Biochemist: The target is a heavy metal transport/detoxification protein from Propionibacteriaceae, or possibly one domain of it.

Target sequence: MKSKYVVTGMTCGHCVNHVTEEVSALPGVRKVKVKLDDGSMAITSAEPIDFDAIKAAVTEAGEDYQVQPA

Starting nanobody, numbered sequentially along the chain: QVQLVESGGGSVQAGGSLRLSCAASGKTYSINSYGWFRQAPGKEREGVAALNRRGTRTYYADSVKGRFTVSLDNAKNTVYLQMNSLKPEDTALYYCAAMVYYNYDLDDVEDYQYWGQGTQVTVSA

Co-folded model of the target and the binder:
């Protein structure tokens, strides 16, 4: 299952790493692609992931980051 | 862009040891995982050993478990493959590779975006 989001507030490659780390730790996540250029985030998972969990993970990576469904 | 340069290959007799190094340069902060792959003549490229950037997850092919150890020096952006108890069937061209996105499966060759030129390892009986 693939799901897509846009993450705002990331300004460097290290920001991308932090978002990737937090999102990849969510149960059932198999792949995470985060791009700095456009803020896109694609997640491959075994089951649908609650948006609140994704939002919490992105917030854990950086309190200034925001995420919306694409 | 990421550049990967392997070194440490060579010829050794069975039972011997070699240590491969892979120096990464460029946008190394973007790398999520490093992998070592190998390809023997007439065979498909196969995963040998891999680890994520934090070192909390590793992969080893069954044929190398207990003999090979992958490690990473983040300060030097250098990945190592310590190969002990080498066998003739380990003879291959060894490649270092880097994956920039997260994948739970570290051995999937299609998820690695950057590759070195390869270093030859030859193990004689």
């Amino acid at each position: 299952m693939k799901s897509k989001y846009v993450v705002t507030g990331m300004t460097c490659g290290h920001c991308v790493n932090h978002v990737t780390e937090e999102v990849s730790a969510l149960p059932g996540v198999r792949k995470v692609k985060v791009k700095l250029d456009d803020g896109s985030m694609a997640i491959t998972s075994a089951e649908p992931i609650d948006f609140d969990a994704i939002k919490a993970a992105v917030t854990e990576a950086g309190e200034d980051y925001q995420v919306q469904p694409a | 862009q990421v550049q990967l340069v392997e070194s440490g290959g060579g010829s050794v007799q069975a039972g011997g040891s070699l240590r491969l190094s892979c120096a990464a340069s460029g946008k190394t902060y973007s790398i999520n995982s490093y992998g070592w792959f190998r390809q023997a003549p007439g065979k498909e490229r196969e995963g040998v050993a891999a680890l994520n950037r934090r070192g909390t997850r590793t992969y080893y092919a069954d044929s190398v478990k207990g003999r090979f150890t992958v490690s990473l020096d983040n300060a030097k952006n250098t990945v190592y493959l310590q190969m002990n108890s080498l066998k003739p069937e380990d003879t291959a061209l060894y490649y270092c590779a880097a994956m920039v996105y997260y994948n739970y499966d570290l051995d999937d060759v299609e998820d690695y975006q950057y590759w070195g030129q390869g270093t030859q390892v030859t193990v004689s009986a």

Structural biologist: Every structure and every effect on binding here is a computational prediction, not a measurement.

Biochemist: The first candidate is Y101K in the binder's CDR3. Is predicted binding up, down or flat?

Structural biologist: Down, sharply. Y101 rests against K33 on a target strand, and with lysine there the complex has no reliable pose. Losing the ring and putting a positive charge beside another lysine could both contribute.

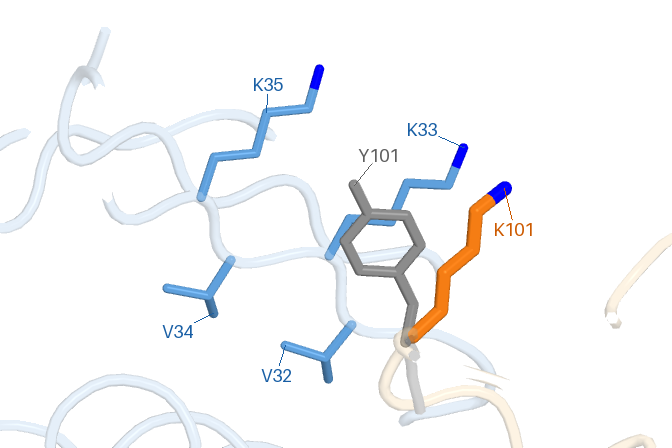
Y101K overlaid on the earlier pose near target K33, with the old side chain gray, the new one orange and target residues blue. Here and below, any dashes link polar atoms that lie close in one sampled model; the text goes by what most predictions agree on, which may be fewer bonds.

Biochemist: Would N32I, in CDR1, hurt the binder's predicted grip?

Structural biologist: Yes, badly. The asparagine only grazes T20 on the target's helix, yet the isoleucine variant has no dependable placement. So faint a contact doesn't explain the loss.

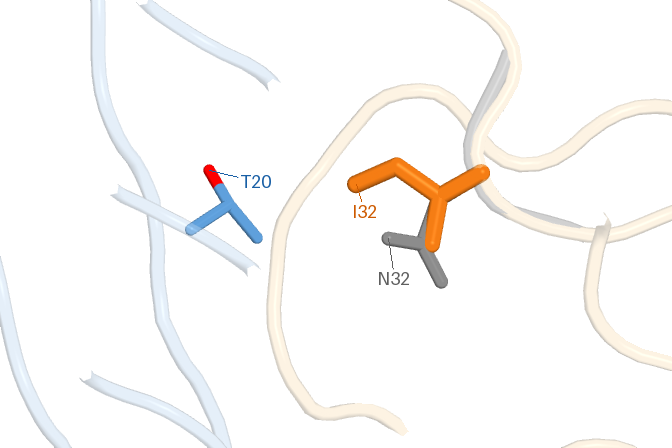
N32I overlaid on the earlier pose beside target T20.

Biochemist: Going by the predictions, would I regret ordering Y29H in CDR1 with N103E and Y104D in CDR3?

Structural biologist: Probably; modelled binding is far worse, with no convincing pose. Binder Y29 lies against target G13 and makes a backbone hydrogen bond to N17. N103 leans on target K31, while Y104 rests on target R30 and pairs with its backbone. Acids might seem suited to those basic partners, but the swaps come together, so I can't assign blame.

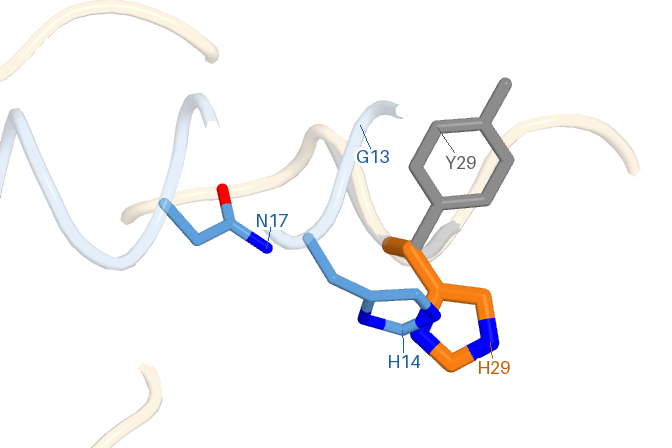
Y29H overlaid on the earlier pose near target G13, H14 and N17.

Biochemist: What about Y29F, Y101D and Q113E together: up, down or flat?

Structural biologist: Far down in the prediction, and the placement becomes uncertain. Binder position 29 keeps its ring, and Q113 in CDR3 has no stable contact to lose. I suspect stripping the ring away from target K33, even with an acid in its place, but this candidate doesn't isolate that.

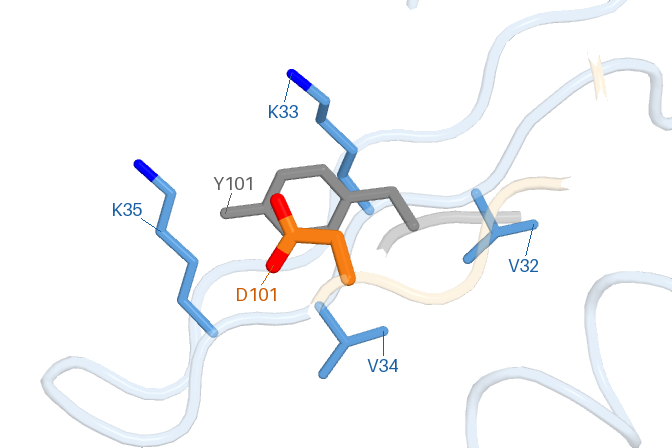
Y101D with target V32, K33, V34 and K35.

Biochemist: Would D111L, in CDR3, weaken the modelled hold on the target?

Structural biologist: Yes, greatly. D111 forms a salt bridge with target K31, and the leucine variant finds no trustworthy pose. Leucine presumably offers too little in exchange for that charge pair.

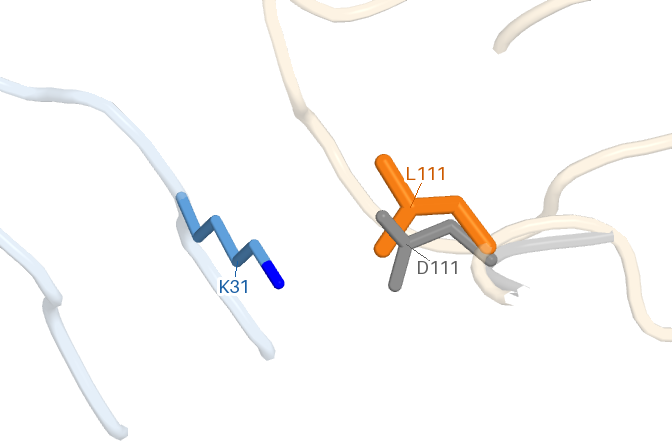
D111L overlaid on the earlier pose beside target K31.

Biochemist: Is Y104E something I'd regret ordering?

Structural biologist: No, it improves predicted binding and becomes the parent sequence. Glutamate preserves the tyrosine's backbone hydrogen bond and packing with target R30, and adds a salt bridge to it. Binder D108 also picks up a salt bridge with target K31. The extra charge pairing on this basic strand plausibly explains the gain.

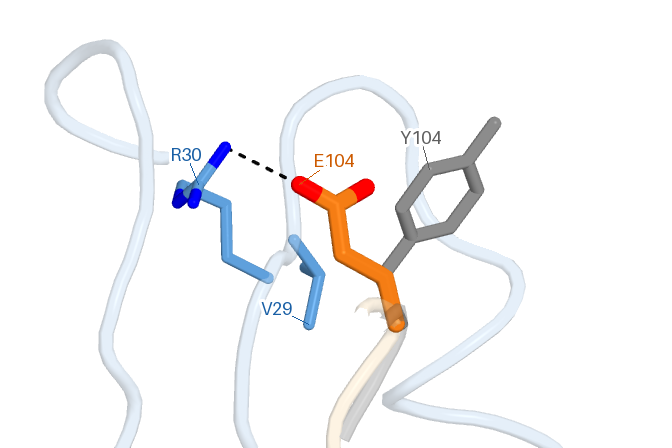
Y104E beside target V29 and R30.

Biochemist: From that parent, is computed binding after E104G up, down or flat?

Structural biologist: Steeply down, with no well-defined complex. Glycine could still make the backbone bond to target R30, but it gives up the side-chain packing and salt bridge, and may leave the loop too flexible.

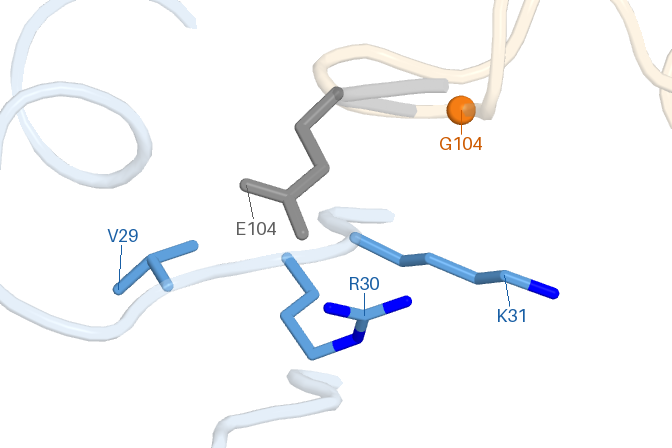
E104G overlaid on the earlier pose near target V29, R30 and K31.

Biochemist: Would E104F hurt the grip?

Structural biologist: Yes, it's expected to weaken binding considerably. Phenylalanine makes no lasting contact, so this position's hold on target R30 goes, and D111 loses its bridge to target K31. Binder Y29 shifts from target G13 to H14, binder N32 hydrogen-bonds to N17, and D105 bridges to K31, apparently without compensating. The starting tyrosine does engage R30, so ring size alone is an unlikely explanation.

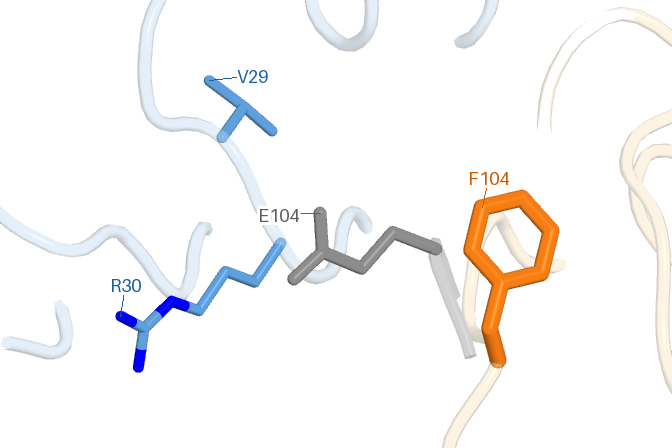
E104F beside target V29 and R30.

Biochemist: Would the predictions make me regret ordering Y102V in CDR3?

Structural biologist: Probably; computed binding is much worse, and no pose is credible. Y102 lies across the target's helix and strand, touching S24, R30, K31 and V32, and its backbone hydrogen-bonds to that of V32. Valine is likely too short to span that surface.

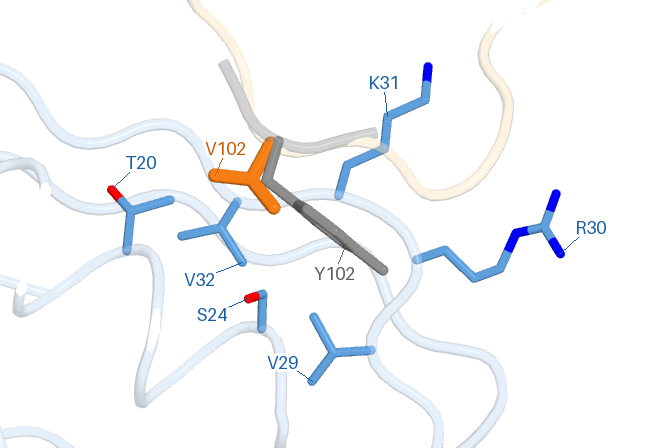
Y102V overlaid on the earlier pose near target S24, R30, K31 and V32.

Biochemist: And D111W: up, down or flat?

Structural biologist: Predicted binding is up, so we carry it forward alongside E104. The salt bridge to target K31 gives way to tryptophan packing on both K31 and K33, and binder Y29 gains contact with target H14. Lysines have long hydrocarbon stems that a broad ring can cover. That reach may be what leucine lacks here.

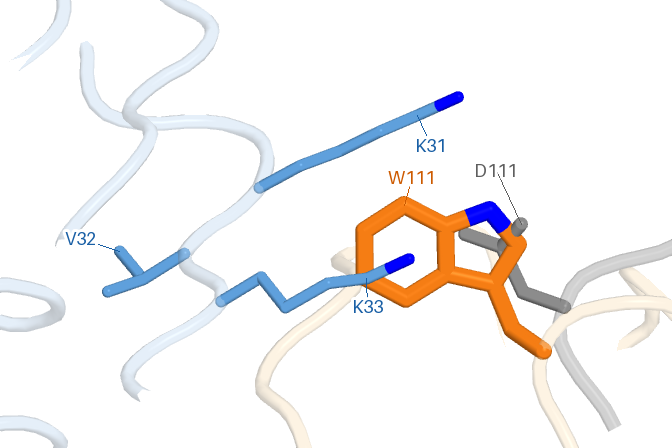
D111W beside target K31, V32 and K33.

Biochemist: Would R54S in CDR2, with Y101L and D105L in CDR3, loosen the modelled grip?

Structural biologist: Yes, severely, leaving no reliable arrangement. The candidate removes R54's salt bridge to E21 on the target's helix and the ring against target K33, while D105 only brushes K31 in this parent. The first two look costlier, but their effects can't be separated.

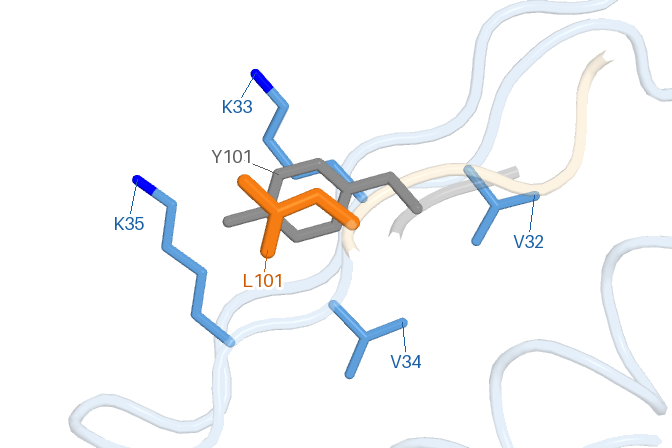
Y101L overlaid on the earlier pose near target K33 and its neighbours.

Biochemist: Is the combination of N32I, Y102F and E104L an order I'd regret?

Structural biologist: No, it's predicted to bind better and becomes the parent sequence. Where binder N32 only skims target T20, isoleucine nestles against N17, T20 and E21. F102 keeps the tyrosine's backbone bond and its packing, except against target V29. L104 has no persistent contact, giving up the glutamate's hold on target R30, while D105 gains a salt bridge to K31.

Better coverage of the helix may help, but N32I alone fares badly in the starting sequence, so its effect seems to depend on context. No single swap earns the credit, and the bridge from position 104 is evidently dispensable here.

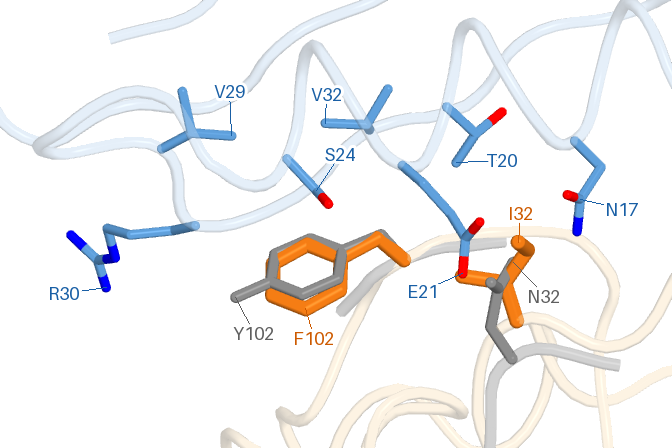
Y102F and N32I with target N17, T20, E21, S24, V29, R30 and V32.

Biochemist: Take S30N in CDR1 with R54K and Y101Q. Is binding up, down or flat?

Structural biologist: Down a long way, as modelled. Binder position 30 goes from grazing target N17 to a backbone hydrogen bond with it. Q101 still touches target K33 and adds a hydrogen bond to the backbone of V34. But K54 hardly reaches target E21, where arginine makes a salt bridge. The new bonds apparently don't repay losing that bridge, the ring, or both.

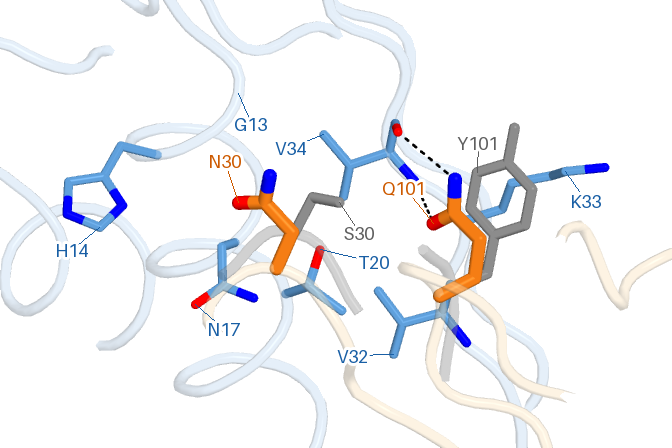
Y101Q and S30N with target residues including N17, K33 and V34.

Biochemist: Would going back with F102Y hurt the grip?

Structural biologist: No, predicted binding holds about steady, and the parent keeps phenylalanine. Both rings touch target S24, R30, K31 and V32 and keep the backbone bond to V32. The hydroxyl seems to matter little, which suggests the earlier combination gains mainly through its other swaps.

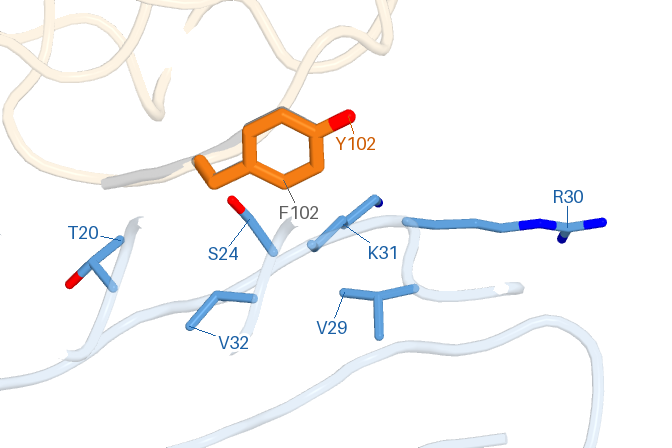
F102Y among target S24, R30, K31 and V32.

Biochemist: Would I regret ordering N103D?

Structural biologist: Probably; expected binding gets worse. Aspartate rests on target K31 as asparagine does, without forming a salt bridge. Binder R57 gains a hydrogen bond to the backbone of target S24, and D105 packs against K31, so the contacts don't explain the decline. Perhaps another acid is unwelcome in a loop already carrying D105 and D108.

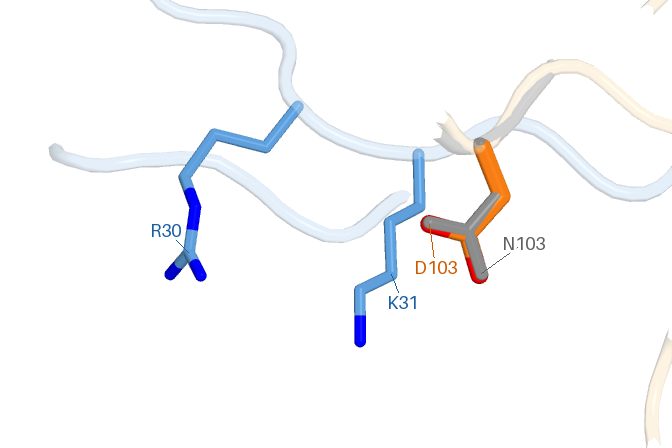
N103D beside target R30 and K31.

Biochemist: With Y101V, does binding go up, down or stay flat?

Structural biologist: The prediction goes down heavily. Valine still touches target K33, but W111 loses its contact with that lysine, and binder I32 loses target E21. The tyrosine may therefore support the surrounding interface as well as making its own contact.

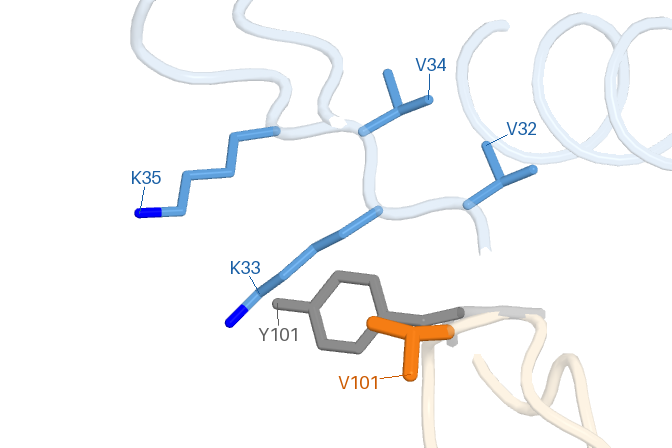
Y101V near target V32, K33, V34 and K35.

Biochemist: Would F102D cost the binder any grip?

Structural biologist: Yes, a great deal in the prediction, and no pose stands out. A small acid replaces the ring spanning target S24 through to the strand at R30, K31 and V32. As with valine, the likely problem is lost coverage, which nearby positive charges don't make up for.

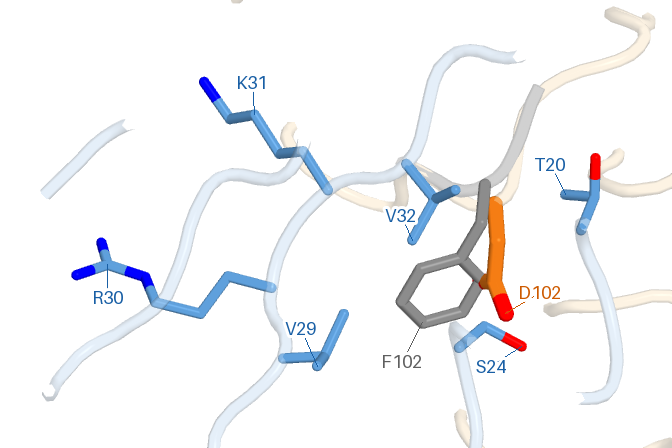
F102D overlaid on the earlier pose near target S24, R30, K31 and V32.

Biochemist: And would I regret ordering Y29S with Y101L and D108Y?

Structural biologist: Probably; predicted binding falls a long way, and the complex has no dependable geometry. In the parent, binder Y29 rests on target H14 with a backbone bond to N17, Y101 covers K33, and D108 bridges to K31. Losing either ring or the charge pair could be responsible.

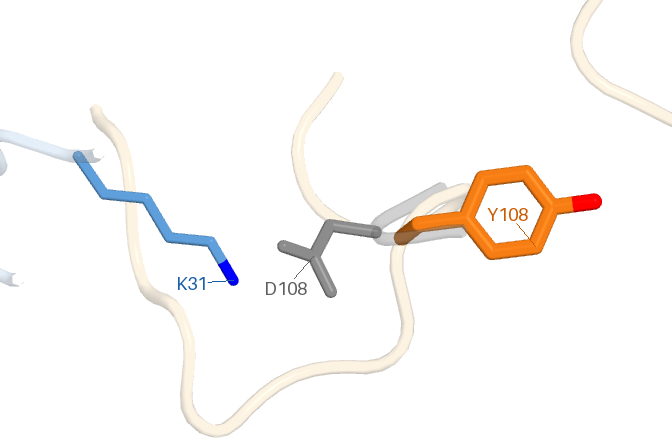
D108Y overlaid on the earlier pose beside target K31.

Biochemist: Which design comes out best overall?

Structural biologist: The one carrying N32I, Y102F, Y104L and D111W relative to the start. It's predicted to bind far better than the starting nanobody, with a confidently modelled interface.

Its sequence is: QVQLVESGGGSVQAGGSLRLSCAASGKTYSIISYGWFRQAPGKEREGVAALNRRGTRTYYADSVKGRFTVSLDNAKNTVYLQMNSLKPEDTALYYCAAMVYFNLDLDDVEWYQYWGQGTQVTVSA

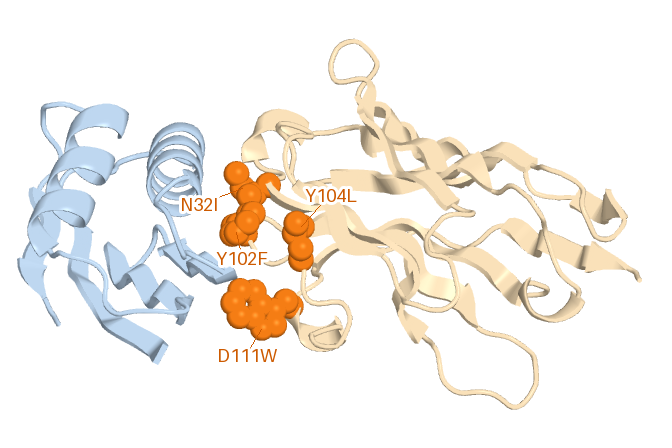
The final complex, with the target pale blue, the binder pale orange and side chains that differ from the start as orange spheres.

Biochemist: So what does this target want from a binder?

Structural biologist: The predictions favor aromatic rings along the target's lysine-rich strand. Binder position 102 takes phenylalanine or tyrosine, spanning helix and strand while its backbone pairs with target V32. Tyrosine at 101 covers K33, and tryptophan at 111 covers both K31 and K33. Around target K31, the favored arrangement is a neutral N103, with D105 and D108 supplying salt bridges.

On the helical side, the best design sets binder Y29 against target H14 and N17, I32 against N17, T20 and E21, and both R53 and R54 in salt bridges with E21. Support for keeping Y29, R54, D105 and D108 is less direct, since they change only in combinations. Position 104 depends on context: glutamate helps by itself, while leucine and I32 appear in an improved design only together.

The predictions argue against replacing the rings at 101 or 102 with small or charged side chains, and against aspartate at 103, glycine or phenylalanine at 104, and leucine at 111. An acid near this basic strand isn't automatically a gain, especially if it displaces a well-seated ring.